# Edits to a minibinder against a Bacillaceae RNA 2',3'-cyclic phosphodiesterase

The target is an RNA 2',3'-cyclic phosphodiesterase from Bacillaceae.

Target sequence: MSSPHFFIAIPLPKDLKDLLAAWQAELKEFVPYKQWPHVDDFHVTLKFLGAVPNHRLQKLINELEIIENFAPFRTTVATIDTFGKPDKPRVLWAGVEKTESLFNLQNTVDTCAANVGLPKENRPYRPHITLAKKWDGPKTDQMGTIKQKFMDRTFELQVREIVVYQIFPSQKPKYKVVNSFQLVGGE

Starting binder sequence: HNNPAFEDFLDFYIYIDEFDEISSSDVVKRMKKLAKVIAESGLSEELEARFLQLLNKFEDSDDFEEMEEELEDIMDEIYEELKKSQ

A model of the two together, with the target as the first chain:
């Protein structure tokens, strides 16, 4: 039996998920991607965990209880941008403002994982919501124009919860909640 | 009947599929780890040779995106072959 794979993320409210799905429908007319995440799979990643045996996952869940000491906070989902080559970018994403609260949350999650023996992330944290992956068509010179169409589109996201998701690669939606932590600090 | 290479290959497969900010150096590091266990895996010699050839291309190039489709194709074939050995 293969080991299960997990990540820790901020789940999104229904109205934001519906908005992002509408953005995907609009974007499909302009850009050729192989993969468009299911509406129920949208999220903001805090930490990719990979394969985690059950006993270590339980220790991590216990460590993550300190997350409940965080107060809920707001951030902004705004505009679209890309990772990869400008003329065939691998990833199309909606931006998430890296507020001090979000940075501290992500850092705490990373520390909790390190305390149970999972490696720390060395790269700068770039919060985002993936809209599409894996360019599948002719190169484009229109990405700047497409980004301009979305320049003034914003959504205020209230962060109240984090989730440990298990990945089921052959399913759609492919992420299932294993555990949830409410940000209830100051209650 | 766990095949030890299957766990390492599944881990790499999911990394490529789930990570948005993939670096060529991370890919090379993971492929080198897999190369060490591939001889034990029961893969066809053809698949093993294609994997090692692609690793050499990645070591000579900083361009993950130009080689990603070839990587995905061989990863799909290897995954299916290793899955049968489970």
């Amino acid at each position: 039996m293969s080991s299960p794979h997990f990540f820790i993320a901020i789940p999104l409210p229904k109205d934001l998920k519906d908005l992002l799905a509408a953005w995907q429908a609009e974007l499909k007319e302009f850009v050729p991607y192989k993969q468009w995440p299911h509406v129920d799979d949208f999220h903001v990643t805090l930490k990719f965990l990979g394969a985690v045996p059950n006993h270590r996952l339980q220790k991590l869940i216990n460590e993550l209880e300190i997350i409940e000491n965080f107060a809920p906070f707001r951030t902004t989902v705004a505009t679209i941008d890309t990772f990869g080559k400008p003329d065939k970018p691998r990833v199309l994403w909606a931006g998430v403002e890296k507020t001090e609260s979000l940075f501290n949350l992500q850092n705490t999650v990373d520390t909790c994982a390190a305390n149970v023996g999972l490696p720390k992330e060395n790269r700068p944290y770039r919060p985002h919501i993936t809209l599409a992956k894996k360019w599948d068509g002719p190169k484009t010179d229109q990405m700047g124009t497409i980004k301009q169409k979305f320049m003034d589109r914003t959504f205020e996201l209230q962060v109240r919860e984090i989730v440990v998701y298990q990945i089921f690669p052959s399913q759609k939606p492919k992420y299932k909640v294993v555990n949830s932590f409410q940000l209830v600090g100051g209650e | 009947h766990n095949n030890p290479a299957f766990e390492d290959f599944l881990d790499f497969y999911i990394y490529i599929d789930e990570f948005d900010e993939i670096s060529s150096s991370d890919v090379v590091k993971r492929m080198k780890k897999l190369a060490k266990v591939i001889a034990e895996s029961g893969l066809s010699e053809e698949l093993e040779a294609r994997f090692l050839q692609l690793l050499n291309k990645f070591e000579d190039s900083d361009d993950f995106e130009e080689m990603e489709e070839e990587l995905e194709d061989i990863m799909d074939e290897i995954y299916e072959e290793l899955k049968k050995s489970q």

All structures and binding outcomes here are computed predictions, and none has been tested by experiment.

## F to V at position 19, E to Y at position 21

In a binder loop, F19 rests against target F48 and R123, while E21 touches target F83 and forms a salt bridge with R126. The modelled interaction is about as strong after the edits, so the starting sequence remains the working design. V19 still reaches F48, and Y21 lies against R123 and R126, perhaps offsetting the lost salt bridge.

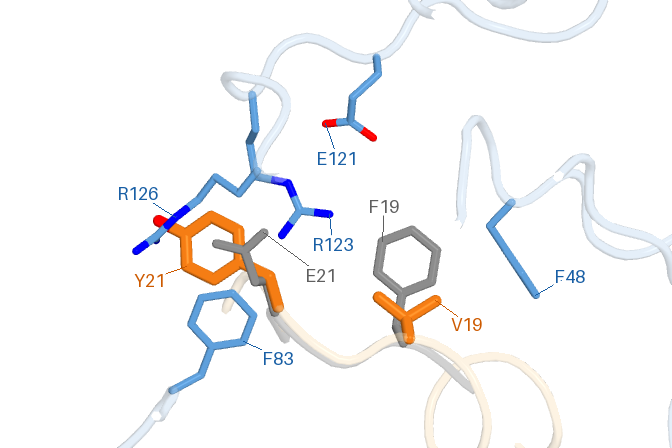
Positions 19 (F to V) and 21 (E to Y) near target F48, R123 and R126, with old side chains gray, new ones orange and target residues blue. Each close-up shows one of several predicted models, with close polar atoms joined by dashes; a bond that most other predictions lack is treated as absent in the text.

## E to W at position 18, D to T at position 63

Binder E18, in helix 1, contacts target F48, I167 and Y175 and pairs with K174. The binder's loop residue D63 pairs with target K85. This mutant is about as likely to bind, by the model, and is set aside. The pose shifts, W18 additionally reaches target F7 and T45, and both salt bridges disappear, suggesting an even trade of charge pairing for packing.

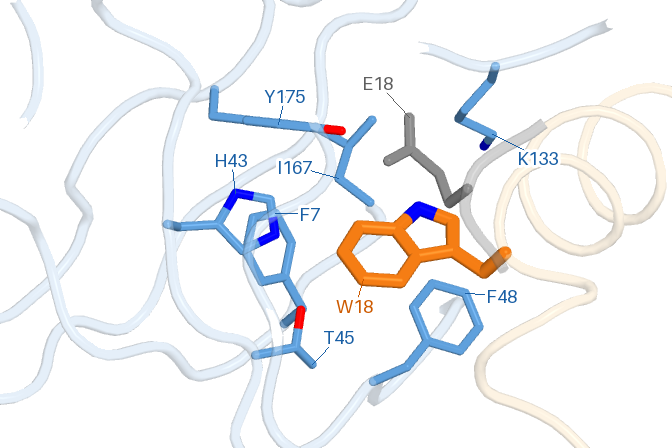
E to W at position 18, among target F7, T45, F48, I167 and Y175.

## I to P at position 16, E to D at position 68

The backbone of binder I16, in helix 1, hydrogen-bonds to target R90, and E68 in helix 4 forms a salt bridge with the same arginine. The modelled interaction gets far weaker, and the mutant is rejected. No reliable binding arrangement emerges. Proline lacks an amide hydrogen and may distort the helix, although the shorter acid at 68 could contribute.

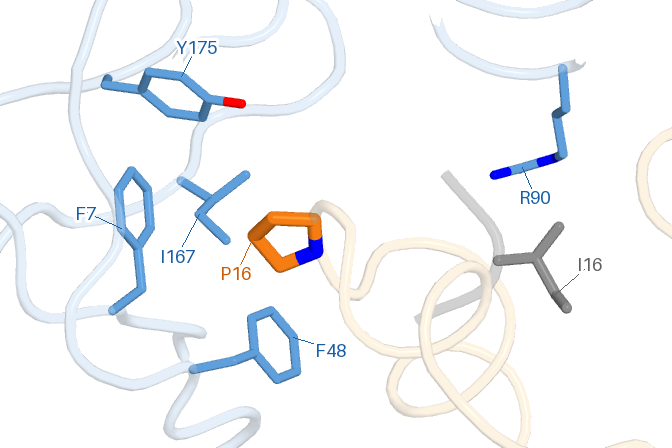
I to P at position 16, laid onto the working design's pose near target F48 and R90.

## E to N at position 18, E to L at position 69

Binder E18 lies against target F48 and I167 and bonds to K174 and Y175, whereas E69 in helix 4 has no lasting target contact. The modelled interaction gets stronger, and this mutant becomes the working design. N18 hydrogen-bonds to K174 and Y175, and L69 packs against target K88 and R90, whose long side chains offer nonpolar surface. Either edit could account for the gain.

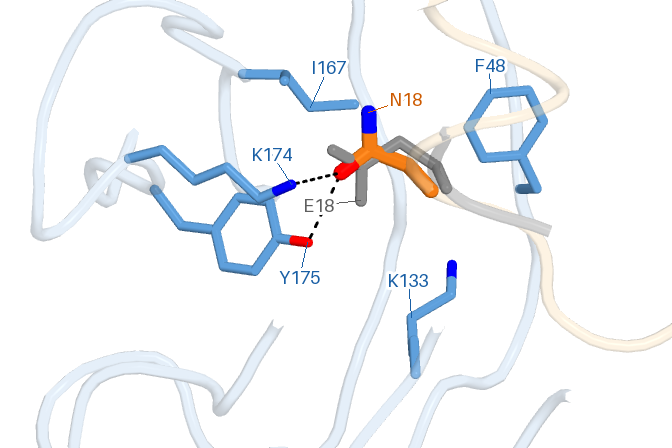
E to N at position 18, beside target I167, K174 and Y175.

## L to F at position 10, E to L at position 65

Binder L10, in helix 1, only grazes target S2. In helix 4, E65 touches target G84 and K85 and hydrogen-bonds to the K85 backbone. By the model, the mutant is less likely to bind, so it is dropped. F10 reaches target S2, H5 and P169, but L65 keeps only G84, and binder Y79 loses target P169 and S170. These losses may outweigh the added packing.

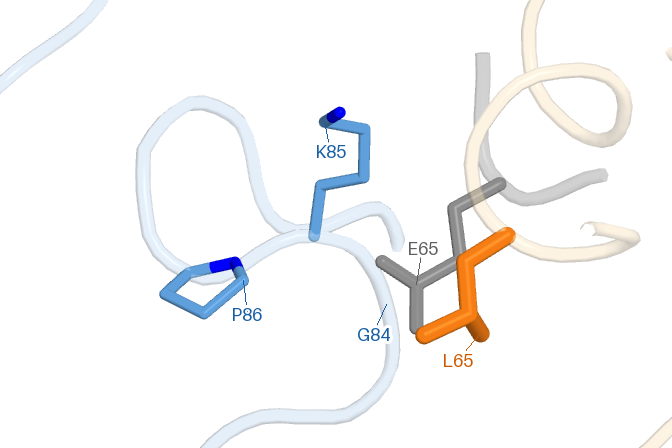
E to L at position 65, beside target G84, K85 and P86.

## F to K at position 19, Y to F at position 79

Binder F19 touches target F48 and R123, while Y79 in helix 4 rests on target P169 and hydrogen-bonds to S170. The model rates this mutant more likely to bind, and both edits join the working design. K19 retains F48 and adds a salt bridge with target E121, and F79 stays on P169 without the hydrogen bond. Lysine plausibly helps by combining a nonpolar stem with a positive tip, though its effect is not isolated.

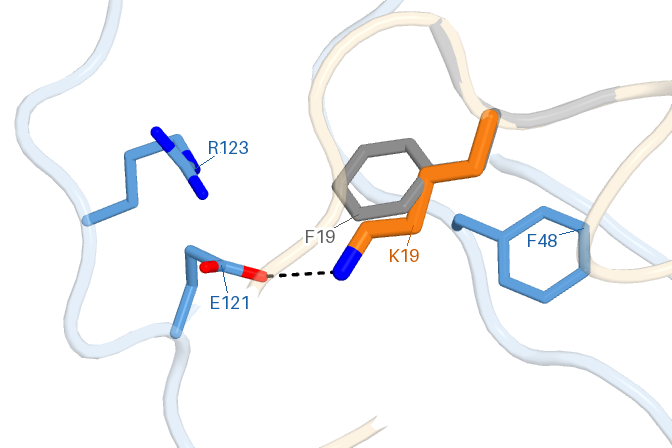
F to K at position 19, among target F48, E121 and R123.

## D to N at position 11, D to V at position 76

Binder D11, in helix 1, hydrogen-bonds to target H5, and D76 in helix 4 forms a salt bridge with target K134. The modelled interaction gets weaker, so neither edit is kept. N11 preserves its bond, but V76 makes no persistent contact, and binder D17 and N18 lose their hydrogen bonds to target Q35 and K174. Removing the acid beside K134 is a likely cost.

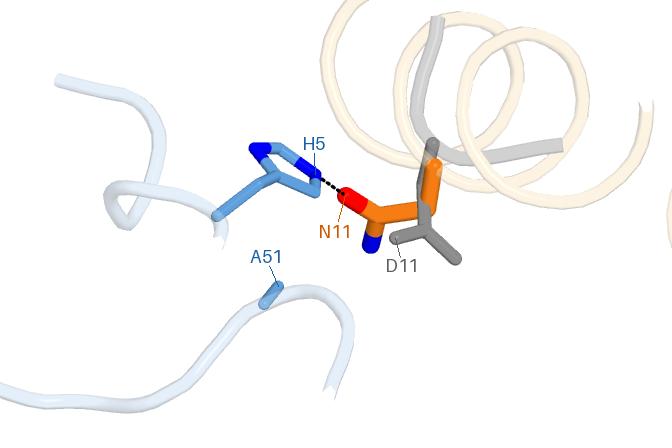
D to N at position 11, near target H5 and A51.

## E to D at position 21, E to D at position 72

Binder E21 contacts target F83 and R123, while E72 in helix 4 touches target K134 and pairs with R90. The modelled strength barely moves, and the working design stands. D21 forms salt bridges with target R123 and R126, and D72 keeps the old contacts, but binder E68 loses its bridge to R90. Both edits preserve charge, which may explain the tolerance.

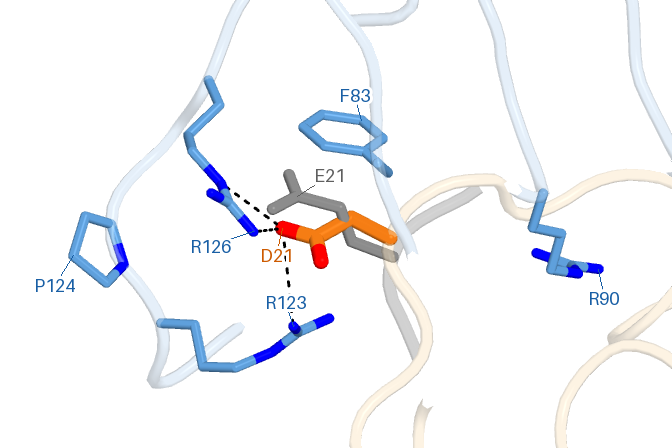
E to D at position 21, near target F83, R123 and R126.

## S to D at position 23, E to D at position 72

The binder's loop residue S23 just brushes target R123, and E72 lies against target R90 and K134. Here the modelled interaction gets stronger, and the mutant becomes the working design. D23 forms a salt bridge with R123, while D72 keeps the bridge to R90. Since D72 brought no gain alongside D21, the added charge at 23 is the likelier contributor, though it is not tested alone.

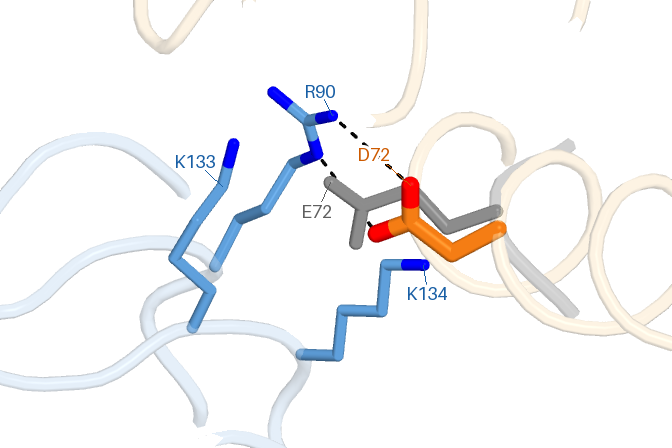
E to D at position 72, beside target R90 and K134.

## D to S at position 20, F to I at position 58

In the binder loop, D20 sits against target F83 and V91, hydrogen-bonds to H128 and T130, and pairs with K133. Binder F58, in helix 3, has no stable target contact. The mutant is about equally likely to bind, by the model, and is not adopted. I58 also stays off the interface. S20 loses the salt bridge but keeps the hydrogen bonds, which may matter more than charge here.

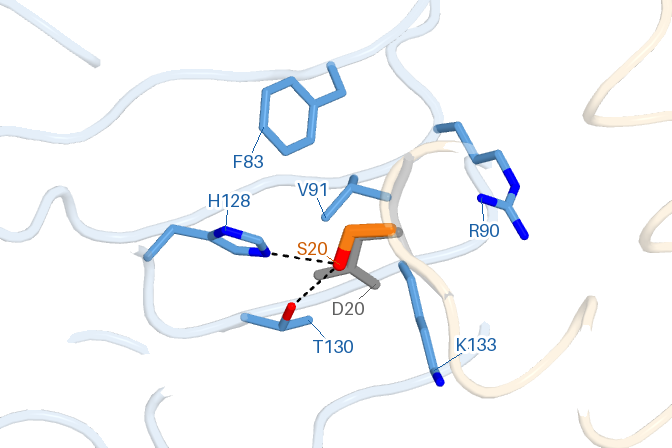
D to S at position 20, among target F83, H128, T130 and K133.

## I to V at position 14, D to S at position 20

Binder I14, in helix 1, packs against target H5, I167 and P169, and D20 bonds to target H128, T130 and K133. The modelled interaction holds level, leaving the working design as it is. V14 exchanges P169 for target F48, so this largely nonpolar patch appears to accept either branched side chain. S20 again bonds to H128 and T130.

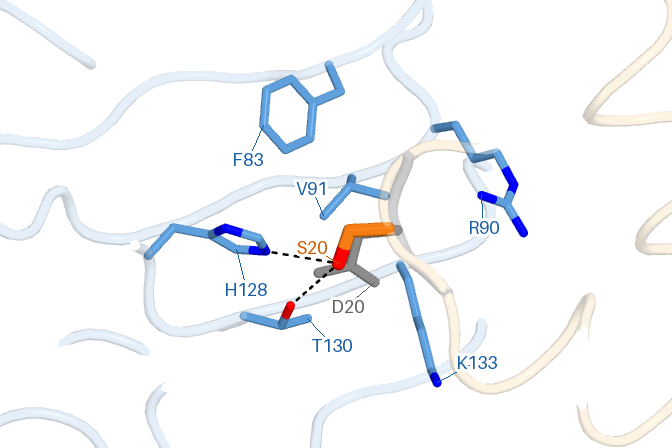
D to S at position 20, with target V91, H128, T130 and K133.

## E to M at position 68, L to N at position 69

Binder E68 now simply lies against target R90, while L69 touches target K88, R90 and W135. The model finds binding about as likely as before, and the edits are left out. M68 stays on R90, and N69 replaces leucine's packing with a hydrogen bond to the K88 backbone, which may compensate.

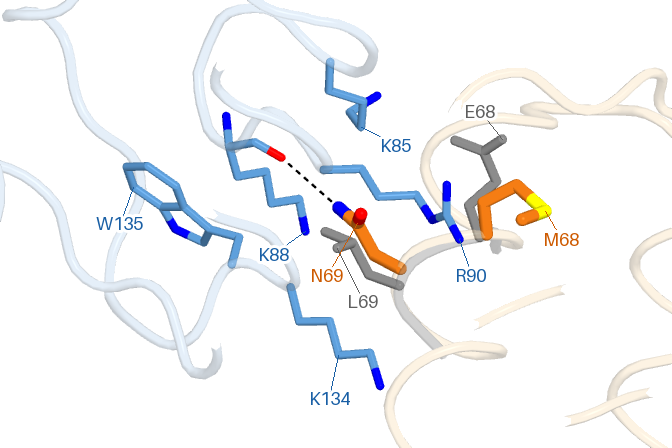
Positions 68 (E to M) and 69 (L to N) near target K88, R90 and W135.

## K to R at position 19, Q to Y at position 86

Binder K19 touches target F48 and pairs with E121, whereas the binder's terminal Q86 makes no regular contact. The modelled interaction is essentially unchanged, and so the working design stays. R19 reproduces lysine's contacts and Y86 adds none, suggesting that either long, positive side chain suits position 19.

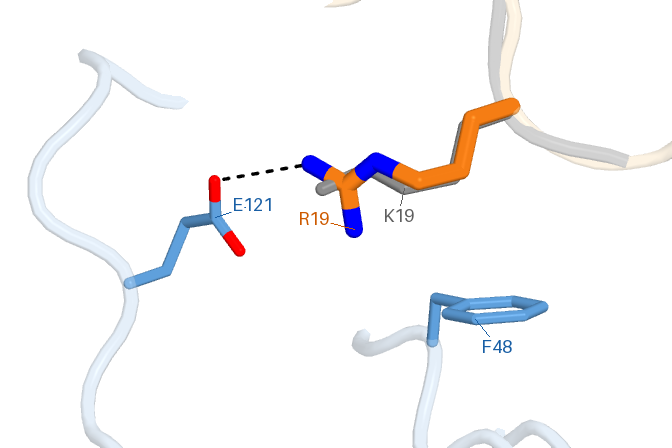
K to R at position 19, beside target F48 and E121.

## I to V at position 16, D to S at position 20

Binder I16 meets target R90 through its backbone, and D20 bonds to target H128, T130 and K133. By the model, binding is neither more nor less likely, and the mutant is passed over. V16 preserves the backbone bond, probably because it needs no particular side chain, and S20 behaves as before. Binder D23 loses its bridge to target R123 without evident cost.

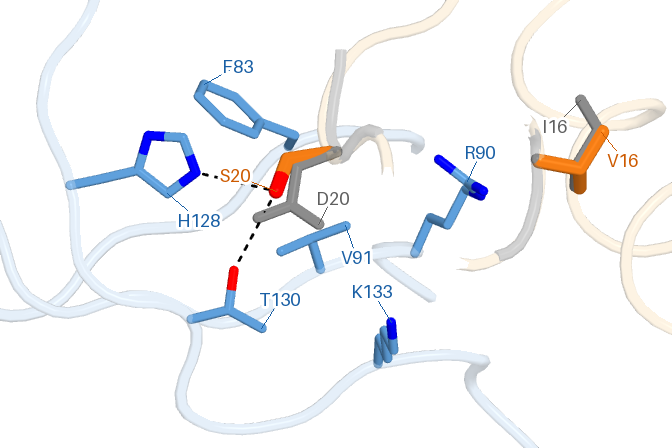
Positions 16 (I to V) and 20 (D to S) near target R90, H128 and T130.

## I to P at position 22, K to D at position 29

The binder's loop residue I22 skims target R90 and R123, and K29 in helix 2 has no sustained contact. The modelled interaction stays about the same, and neither edit is carried forward. P22 and D29 remain peripheral. Binder E21 and D23 lose their bridges to R123, and binder K19 approaches that like charge, so the contacts do not readily explain the result.

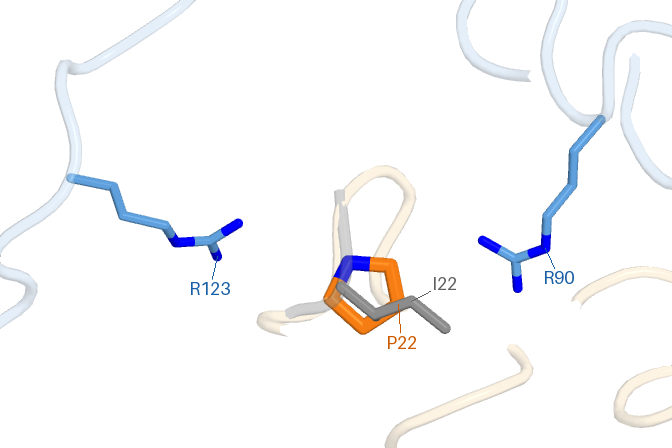
I to P at position 22, near target R90 and R123.

## I to P at position 22, E to Y at position 68

Binder I22 lightly touches target R90 and R123, while E68 rests against R90. This mutant is about as likely to bind as the working design, by the model, and does not replace it. P22 and Y68 make only glancing contact, and binder N18 loses target I167 and K174. A loop probably accommodates proline more easily than a helix does.

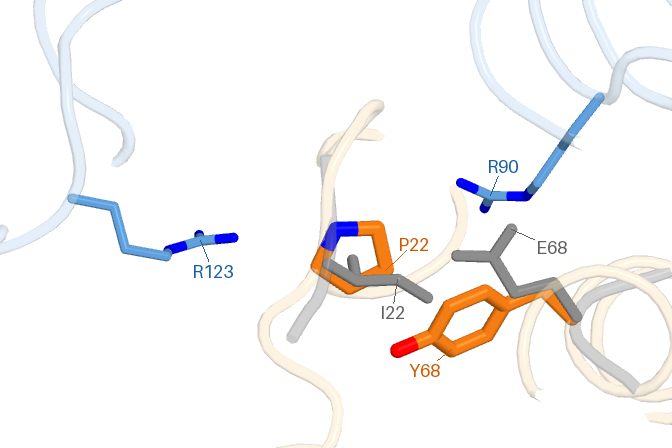
Positions 22 (I to P) and 68 (E to Y) near target R90 and R123.

## The final design and what the target favors

The best design carries N18, K19, D23, L69, D72 and F79. By the model, it is far more likely to bind than the starting design, and its interface is confidently predicted.

Final sequence: HNNPAFEDFLDFYIYIDNKDEIDSSDVVKRMKKLAKVIAESGLSEELEARFLQLLNKFEDSDDFEEMELELDDIMDEIFEELKKSQ

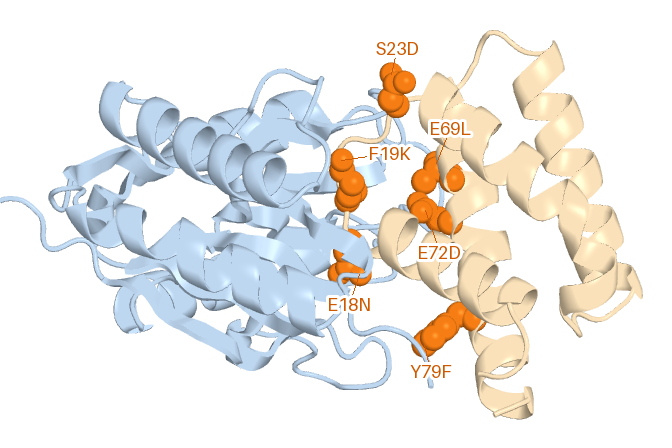
The final complex, with the target pale blue, the binder pale orange and the changed side chains as orange spheres.

Binder helix 1, the following loop and helix 4 carry the interface. The predictions favor a branched nonpolar residue at 14 against target H5 and I167, asparagine at 18 for target K174 and Y175, and lysine or arginine at 19 for target F48 and E121. Position 20 suits a small hydrogen-bonding side chain facing target H128 and T130. Leucine at 69 and phenylalanine at 79 supply packing, although asparagine at 69 is tolerated alongside M68.

Much of this target surface is positive, and the predictions favor acids at binder position 17 for target K134 and K174, at 21 and 23 for R123, at 72 for R90, and at 76 for K34 and K134. Individual salt bridges are often dispensable, and extra contacts do not guarantee a stronger modelled interaction. The predictions argue most against proline at helical position 16, and also against nonpolar replacements for the acids at 65 and 76, though each of these edits is tested only together with another.